Biochemist: A lysine stands out from a strand of the target, CcmA, a cell shape determination protein from Burkholderiales. How does our nanobody meet it?

The target sequence is: MNDQKDMSKENSIFIGEGVVFKGSIKAPNQAIISGKFDGELDARDVLIGASGVVTGKTTAQFVDVKGELNESVISRELLIVRGTGRVRGTVTYGEIEIERGGQVKGDMIQR

The starting nanobody is: DVQLVESGGGLVQAGGSLRLSCAASGFTFSSYDMYWGRQAPGKGREWVSDISYDGGETWYASSVKGRFTISRDNAKNTLYLQMNNLKPEDTALYYCVKMNGANGVFYNSVWGQGTQVTVSS

The two are predicted to dock like this:
Amino acid sequence: MNDQKDMSKENSIFIGEGVVFKGSIKAPNQAIISGKFDGELDARDVLIGASGVVTGKTTAQFVDVKGELNESVISRELLIVRGTGRVRGTVTYGEIEIERGGQVKGDMIQR
Amino acid sequence: DVQLVESGGGLVQAGGSLRLSCAASGFTFSSYDMYWGRQAPGKGREWVSDISYDGGETWYASSVKGRFTISRDNAKNTLYLQMNNLKPEDTALYYCVKMNGANGVFYNSVWGQGTQVTVSS
């Protein structure tokens, strides 16, 4: 049985450290944010790196936060807030996991 | 008893300004982060702005950044929201929220009644 090729990088975007972006992104697979993003972010998986700062409306199935996520997040299945992660605003999730040191502040809504 | 009383709302023309106040009592105000939320008719609650317990850090929703300024006076137990360059889409009931929390999770535990802001075009 052949190992399947990893397609996680297709339909994906990476915003590197030092990048400043304002606008809307729709990435059917992954959005990896290590820079500053302001606007609407829609992806299956959103990964906010330790240097990443996202403000606006984030919508995903899975959200993994090492950096800062502000204003609005909808993570339909799982929101993971890592030990360095800071989430604030209106936070909607299916399930949530917060590592020691992680912070969530605001209106928390489980759906 | 924790109480939060908002004031300063009203009817204002687009481009105008209002300053909202939230008088707090029944808790040690200077120990808690606070935030302003709003709710327009037929819409869900929207987080607007957040301020740390000592006023040292502030955060804003993208739609209000540069127009709204959150502040607090811990000696007077009062939270403020200065709203400039108001737009019709800012029309909403504005309410202040005391955040409560433990172990890195801070959630809203007490809400004010709200003060209505109506921006006419």

Structural biologist: Every structure here is predicted, and every verdict on binding is computed from those models rather than measured. Numbering runs sequentially along each chain, with no antibody scheme. The lysine is K105, and the binder's D33 forms a salt bridge with it while M99 and F106 rest against it. The binder's CDR3 backbone also hydrogen-bonds to the lysine's neighbours, V104 and G106.

Biochemist: With that design as the current lead, is D33S likely to make the binder stickier toward the target?

Structural biologist: No, it is predicted to be far less sticky. Serine at this CDR1 position cannot supply the negative charge that pairs with the target's K105. The mutant has no reliable placement, which suggests that the salt bridge is an anchor.

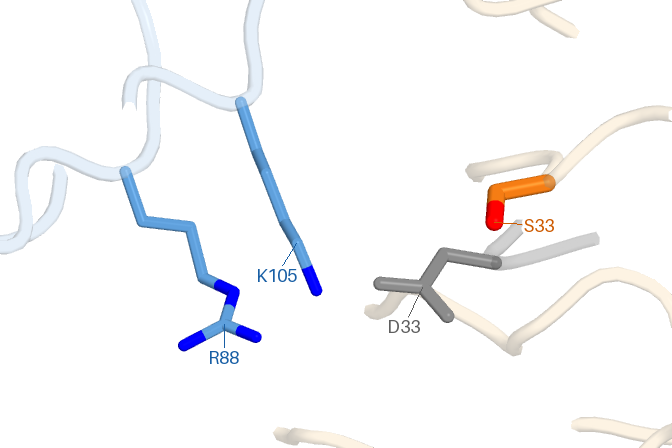
D33S with target residues R88 and K105, showing the old side chain in gray, the new one in orange and the target's residues in blue. Throughout, dashed lines are the polar contacts of just the one model drawn; the description keeps to bonds found in a majority of the models.

Biochemist: Are W59Y and F106I together likely to strengthen binding?

Structural biologist: No, they are expected to weaken it. In CDR2, W59 hydrogen-bonds to the target's E68 and leans on its R88. In CDR3, F106 lies against target K105 and makes backbone bonds on either side of it. Both replacements are smaller and the pose becomes uncertain, but this pair cannot tell us which is responsible.

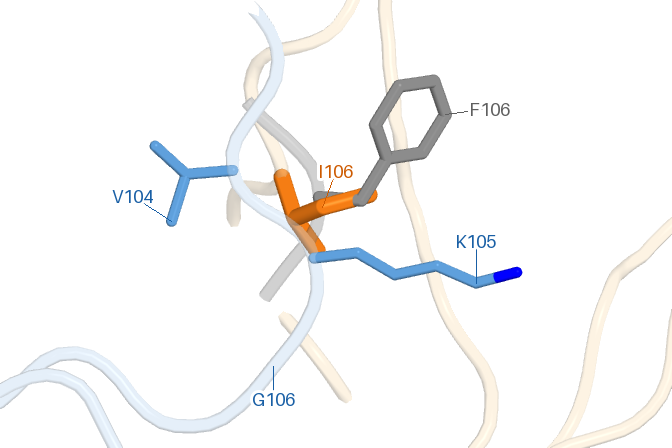
F106I with the target's V104, K105 and G106.

Biochemist: How would you characterise the impact of W59D on the bound state?

Structural biologist: The modelled bound state is greatly destabilised, with no dependable pose. Aspartate removes the broad ring lying on the target's R88, and its charge may be repelled by the target's E68.

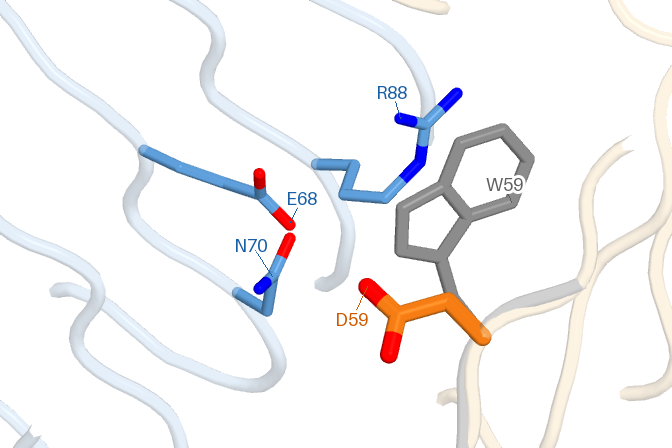
W59D laid onto the lead's pose, with the target's E68, N70 and R88.

Biochemist: Is N103Q likely to make the binder stickier?

Structural biologist: No, much less sticky, by prediction. N103 in CDR3 only grazes the target's G102, yet one extra methylene leaves the binder without a convincing placement. The contacts do not explain so large a loss.

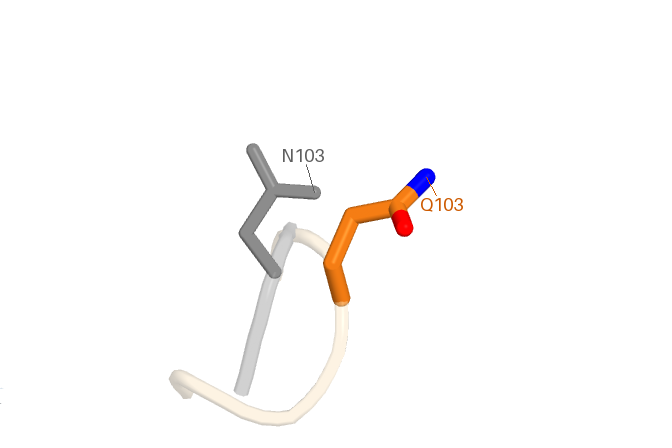
N103Q, with no target residue near enough to be drawn.

Biochemist: Is N108G likely to strengthen binding?

Structural biologist: Yes, that is the prediction, and this mutant becomes the current lead. N108 in CDR3 has a backbone bond to the target's G106 and touches its D107, whereas glycine just brushes G106. The gains lie in the binder's framework: R45 meets target I109, and W47 adds a backbone hydrogen bond to target T90 and contact with K105. Meanwhile the binder's Y35 leaves target G106, W47 leaves E71, and W59 loses its bond to E68. Glycine's flexibility may let the whole interface settle differently.

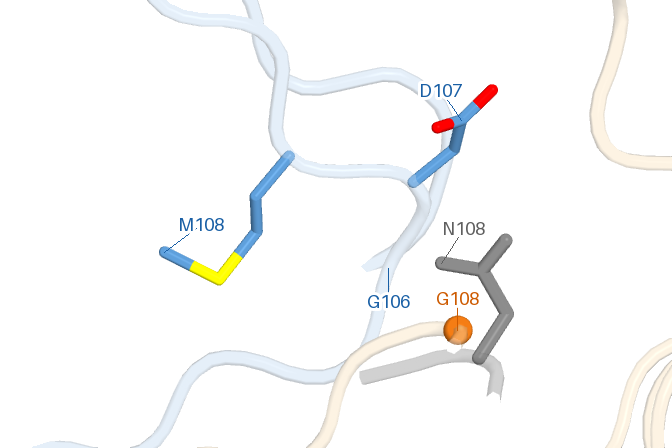
N108G with the target's G106, D107 and M108.

Biochemist: What does G104R do to the bound state?

Structural biologist: It is predicted to destabilise it severely. This CDR3 position keeps its backbone bond to the target's V104, and arginine even adds contact with target G101, so the contacts give no clear cause. Perhaps the loop needs a shape that glycine adopts more easily.

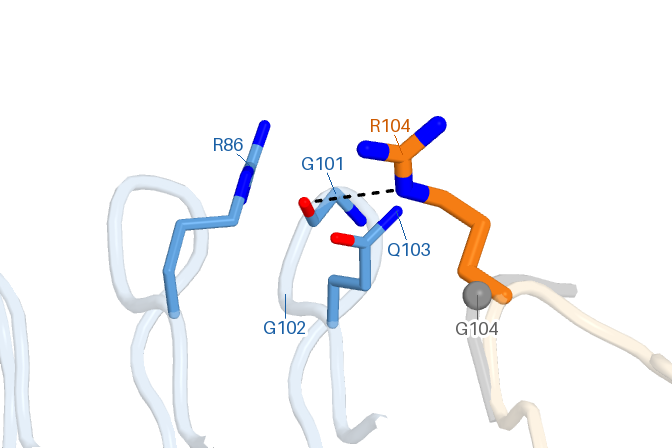
G104R with the target's R86, G101, G102 and Q103.

Biochemist: Are D50L and Y107T together likely to make the binder stickier?

Structural biologist: Yes, stickier in the prediction, and both join N108G in the current lead. In CDR2, position 50 trades a salt bridge with the target's R88 for packing against both R88 and K105, whose long hydrocarbon stems plausibly suit leucine. In CDR3, threonine touches target M108, as tyrosine does.

Elsewhere, the binder's Y35 gains a hydrogen bond to target D107, W47 regains target E71, and K65 forms a salt bridge with target D38. The binder's R45 loses target D107 and I109, and W47 loses its bond to T90. Neither mutation can take the credit alone.

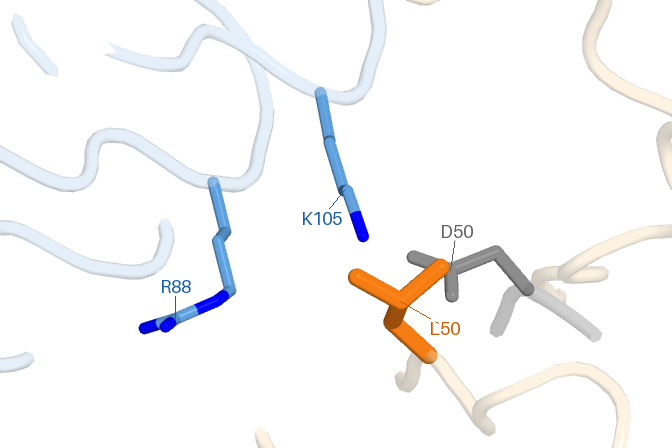
D50L with the target's R88 and K105.

Biochemist: Is Y35L likely to strengthen binding?

Structural biologist: No, it is expected to weaken it sharply. Y35 in CDR1 hydrogen-bonds to the target's D107, and leucine has neither its reach nor its hydroxyl. That may be why no trustworthy pose emerges.

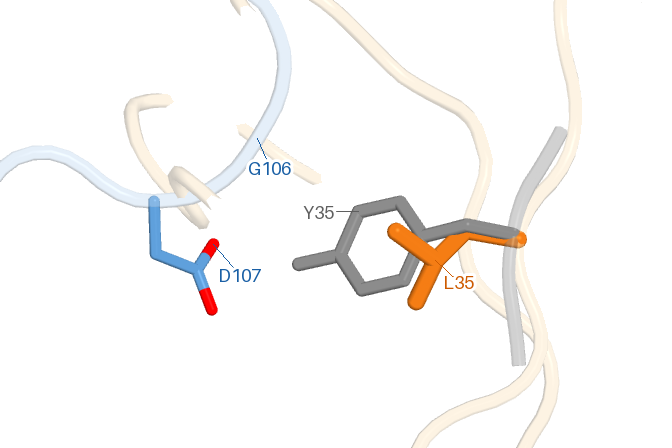
Y35L laid onto the lead's pose, with the target's G106 and D107.

Biochemist: How would you characterise the impact of L50Q?

Structural biologist: The computed bound state is strongly destabilised, and its geometry is uncertain. Glutamine puts a polar amide where leucine sits against the target's R88 and K105. It presumably offers neither leucine's greasy surface nor the original aspartate's charge pairing.

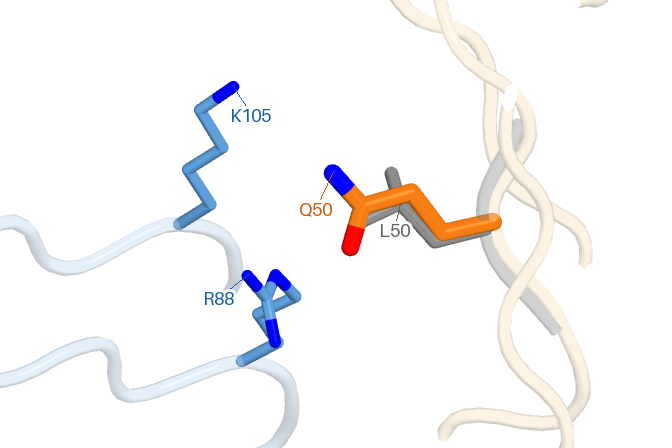
L50Q laid onto the lead's pose, with the target's R88 and K105.

Biochemist: Is W59Y on its own likely to make the binder stickier?

Structural biologist: No, it is modelled as far less sticky, with no settled placement. In the current lead W59 rests on the target's R88. Tyrosine is still aromatic, but its smaller ring may cover the arginine less well.

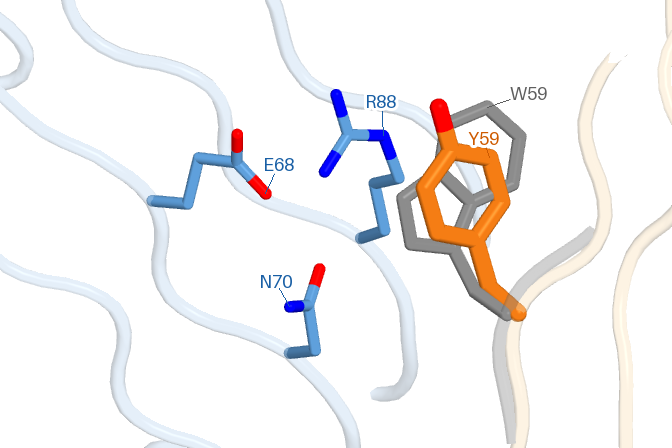
W59Y laid onto the lead's pose, with the target's E68, N70 and R88.

Biochemist: Is F106Y likely to strengthen binding?

Structural biologist: No, predicted binding is much weaker. F106 lies on the target's K105 while its backbone pairs with target V104 and G106. Tyrosine adds only a hydroxyl, which may lack room or a bonding partner, though the mutant's pose is too doubtful to say.

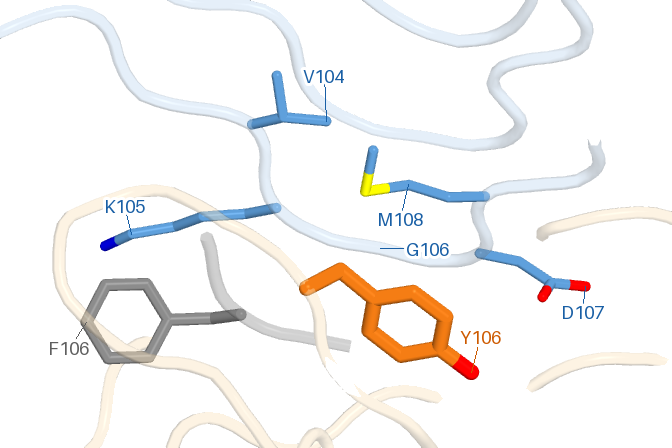
F106Y with the target's strand from V104 to M108.

Biochemist: How does Y35R affect the bound state?

Structural biologist: It is heavily destabilised in the model. Arginine could in principle pair with the target's D107, the partner of Y35, but no credible arrangement appears. The position seems to need tyrosine's shape as well as a hydrogen-bond donor.

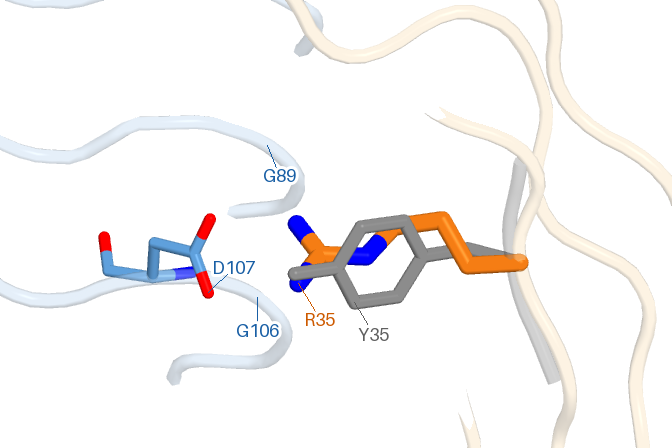
Y35R laid onto the lead's pose, with the target's G89, G106 and D107.

Biochemist: Is T107I likely to make the binder stickier?

Structural biologist: Yes, it is predicted to be stickier, and it is carried into the current lead. Threonine touches the target's M108, while isoleucine reaches both M108 and D107. The binder's Y35 also regains contact with target G106, although its V105 loses M108. Isoleucine keeps the branched shape that suits an extended backbone, and its larger nonpolar surface probably fits better beside methionine.

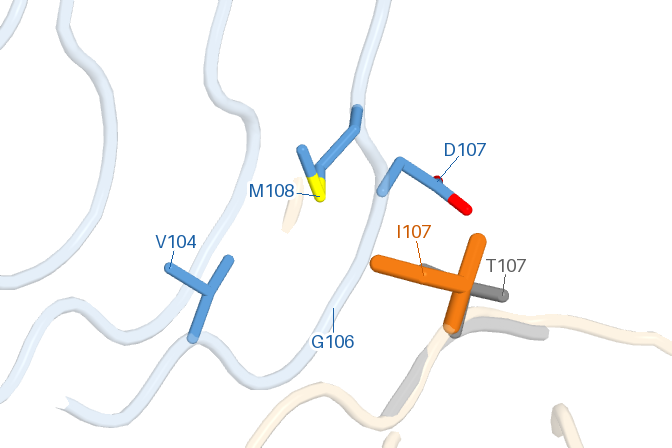
T107I with the target's V104, G106, D107 and M108.

Biochemist: Are L50W and W59Q together likely to strengthen binding?

Structural biologist: No, they are expected to weaken it greatly. L50 and W59 both lie against the target's R88, and L50 also meets its K105. Tryptophan may crowd position 50 while glutamine strips the ring from 59, but the mutant cannot be placed reliably and the effects cannot be separated.

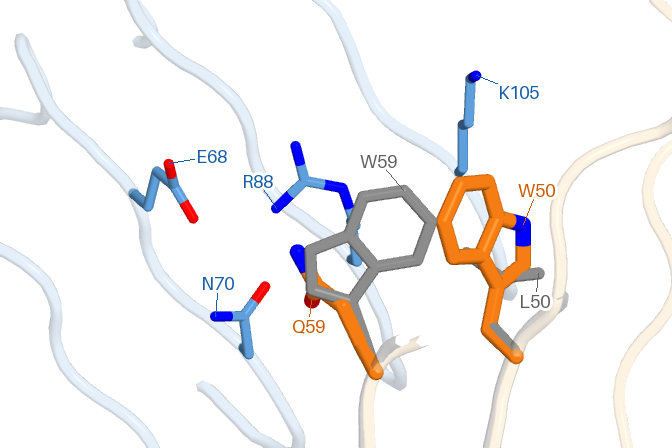
L50W and W59Q laid onto the lead's pose, with the target's E68, N70, R88 and K105.

Biochemist: How would you characterise W59Y now that the binder carries I107?

Structural biologist: The predicted bound state is again greatly destabilised, with no clear pose. W59 still lies on the target's R88 in this lead, and the change in CDR3 apparently does not compensate for a smaller ring there.

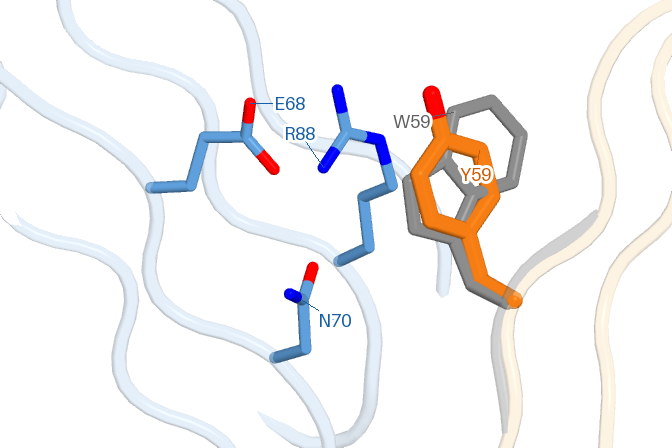
W59Y laid onto the pose of the lead carrying I107, with the target's E68, N70 and R88.

Biochemist: Is F106K likely to make the binder stickier?

Structural biologist: No, it is computed to be far less sticky. Lysine keeps the backbone bonds to the target's V104 and G106 and still touches its K105, but that brings two positive charges together. The binder's W47 also loses contact with target R88, and I107 with target D107. Repulsion probably adds to the cost of losing the ring.

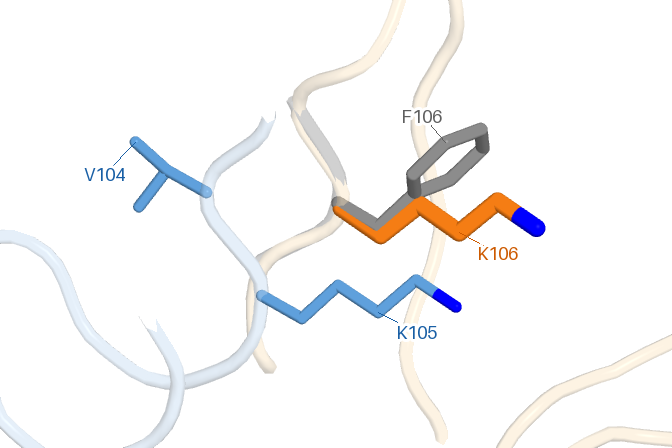
F106K with the target's V104 and K105.

Biochemist: Is F106I by itself likely to strengthen binding?

Structural biologist: No, the prediction is much weaker binding and no secure placement. Isoleucine is nonpolar but shorter and branched, so the packing of F106 on the target's K105 seems to depend on a flat ring.

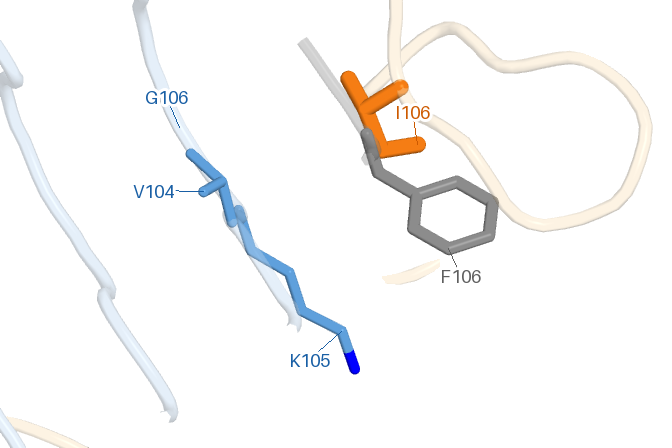
F106I laid onto the lead's pose, with the target's V104, K105 and G106.

Biochemist: Which design comes out best overall?

Structural biologist: The one carrying D50L, Y107I (by way of threonine) and N108G. Its predicted binding is far better than that of the start, and its interface is modelled with confidence, including a backbone bond from its G108 to the target's G106.

Its sequence is: DVQLVESGGGLVQAGGSLRLSCAASGFTFSSYDMYWGRQAPGKGREWVSLISYDGGETWYASSVKGRFTISRDNAKNTLYLQMNNLKPEDTALYYCVKMNGANGVFIGSVWGQGTQVTVSS

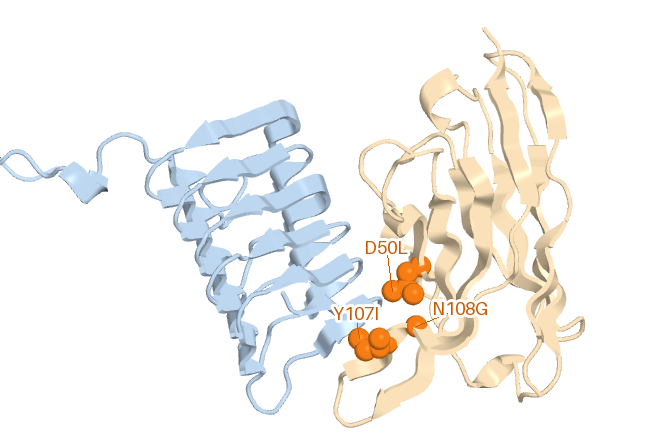
The whole final complex, with the target pale blue, the binder pale orange and the side chains that differ from the start as orange spheres.

Biochemist: So what does this target want from a binder?

Structural biologist: The predictions favor a CDR3 that pairs its backbone with the target's V104 and G106, using glycine at binder positions 104 and 108, asparagine at 103, and isoleucine at 107 against target M108. Around the target's K105 and R88, they favor the charge of D33 together with packing from L50, W59 and F106, while Y35 reaches target D107. The binder's M99 and framework residues W47, S62 and K65 also make contacts, but no mutant tests them.

They disfavor removing the charge at 33, leucine or arginine at 35, glutamine at 50 or 103, smaller side chains at 59, and arginine at 104. At 106 they favor plain phenylalanine over an added hydroxyl, a branched chain or a positive charge beside the target's lysine.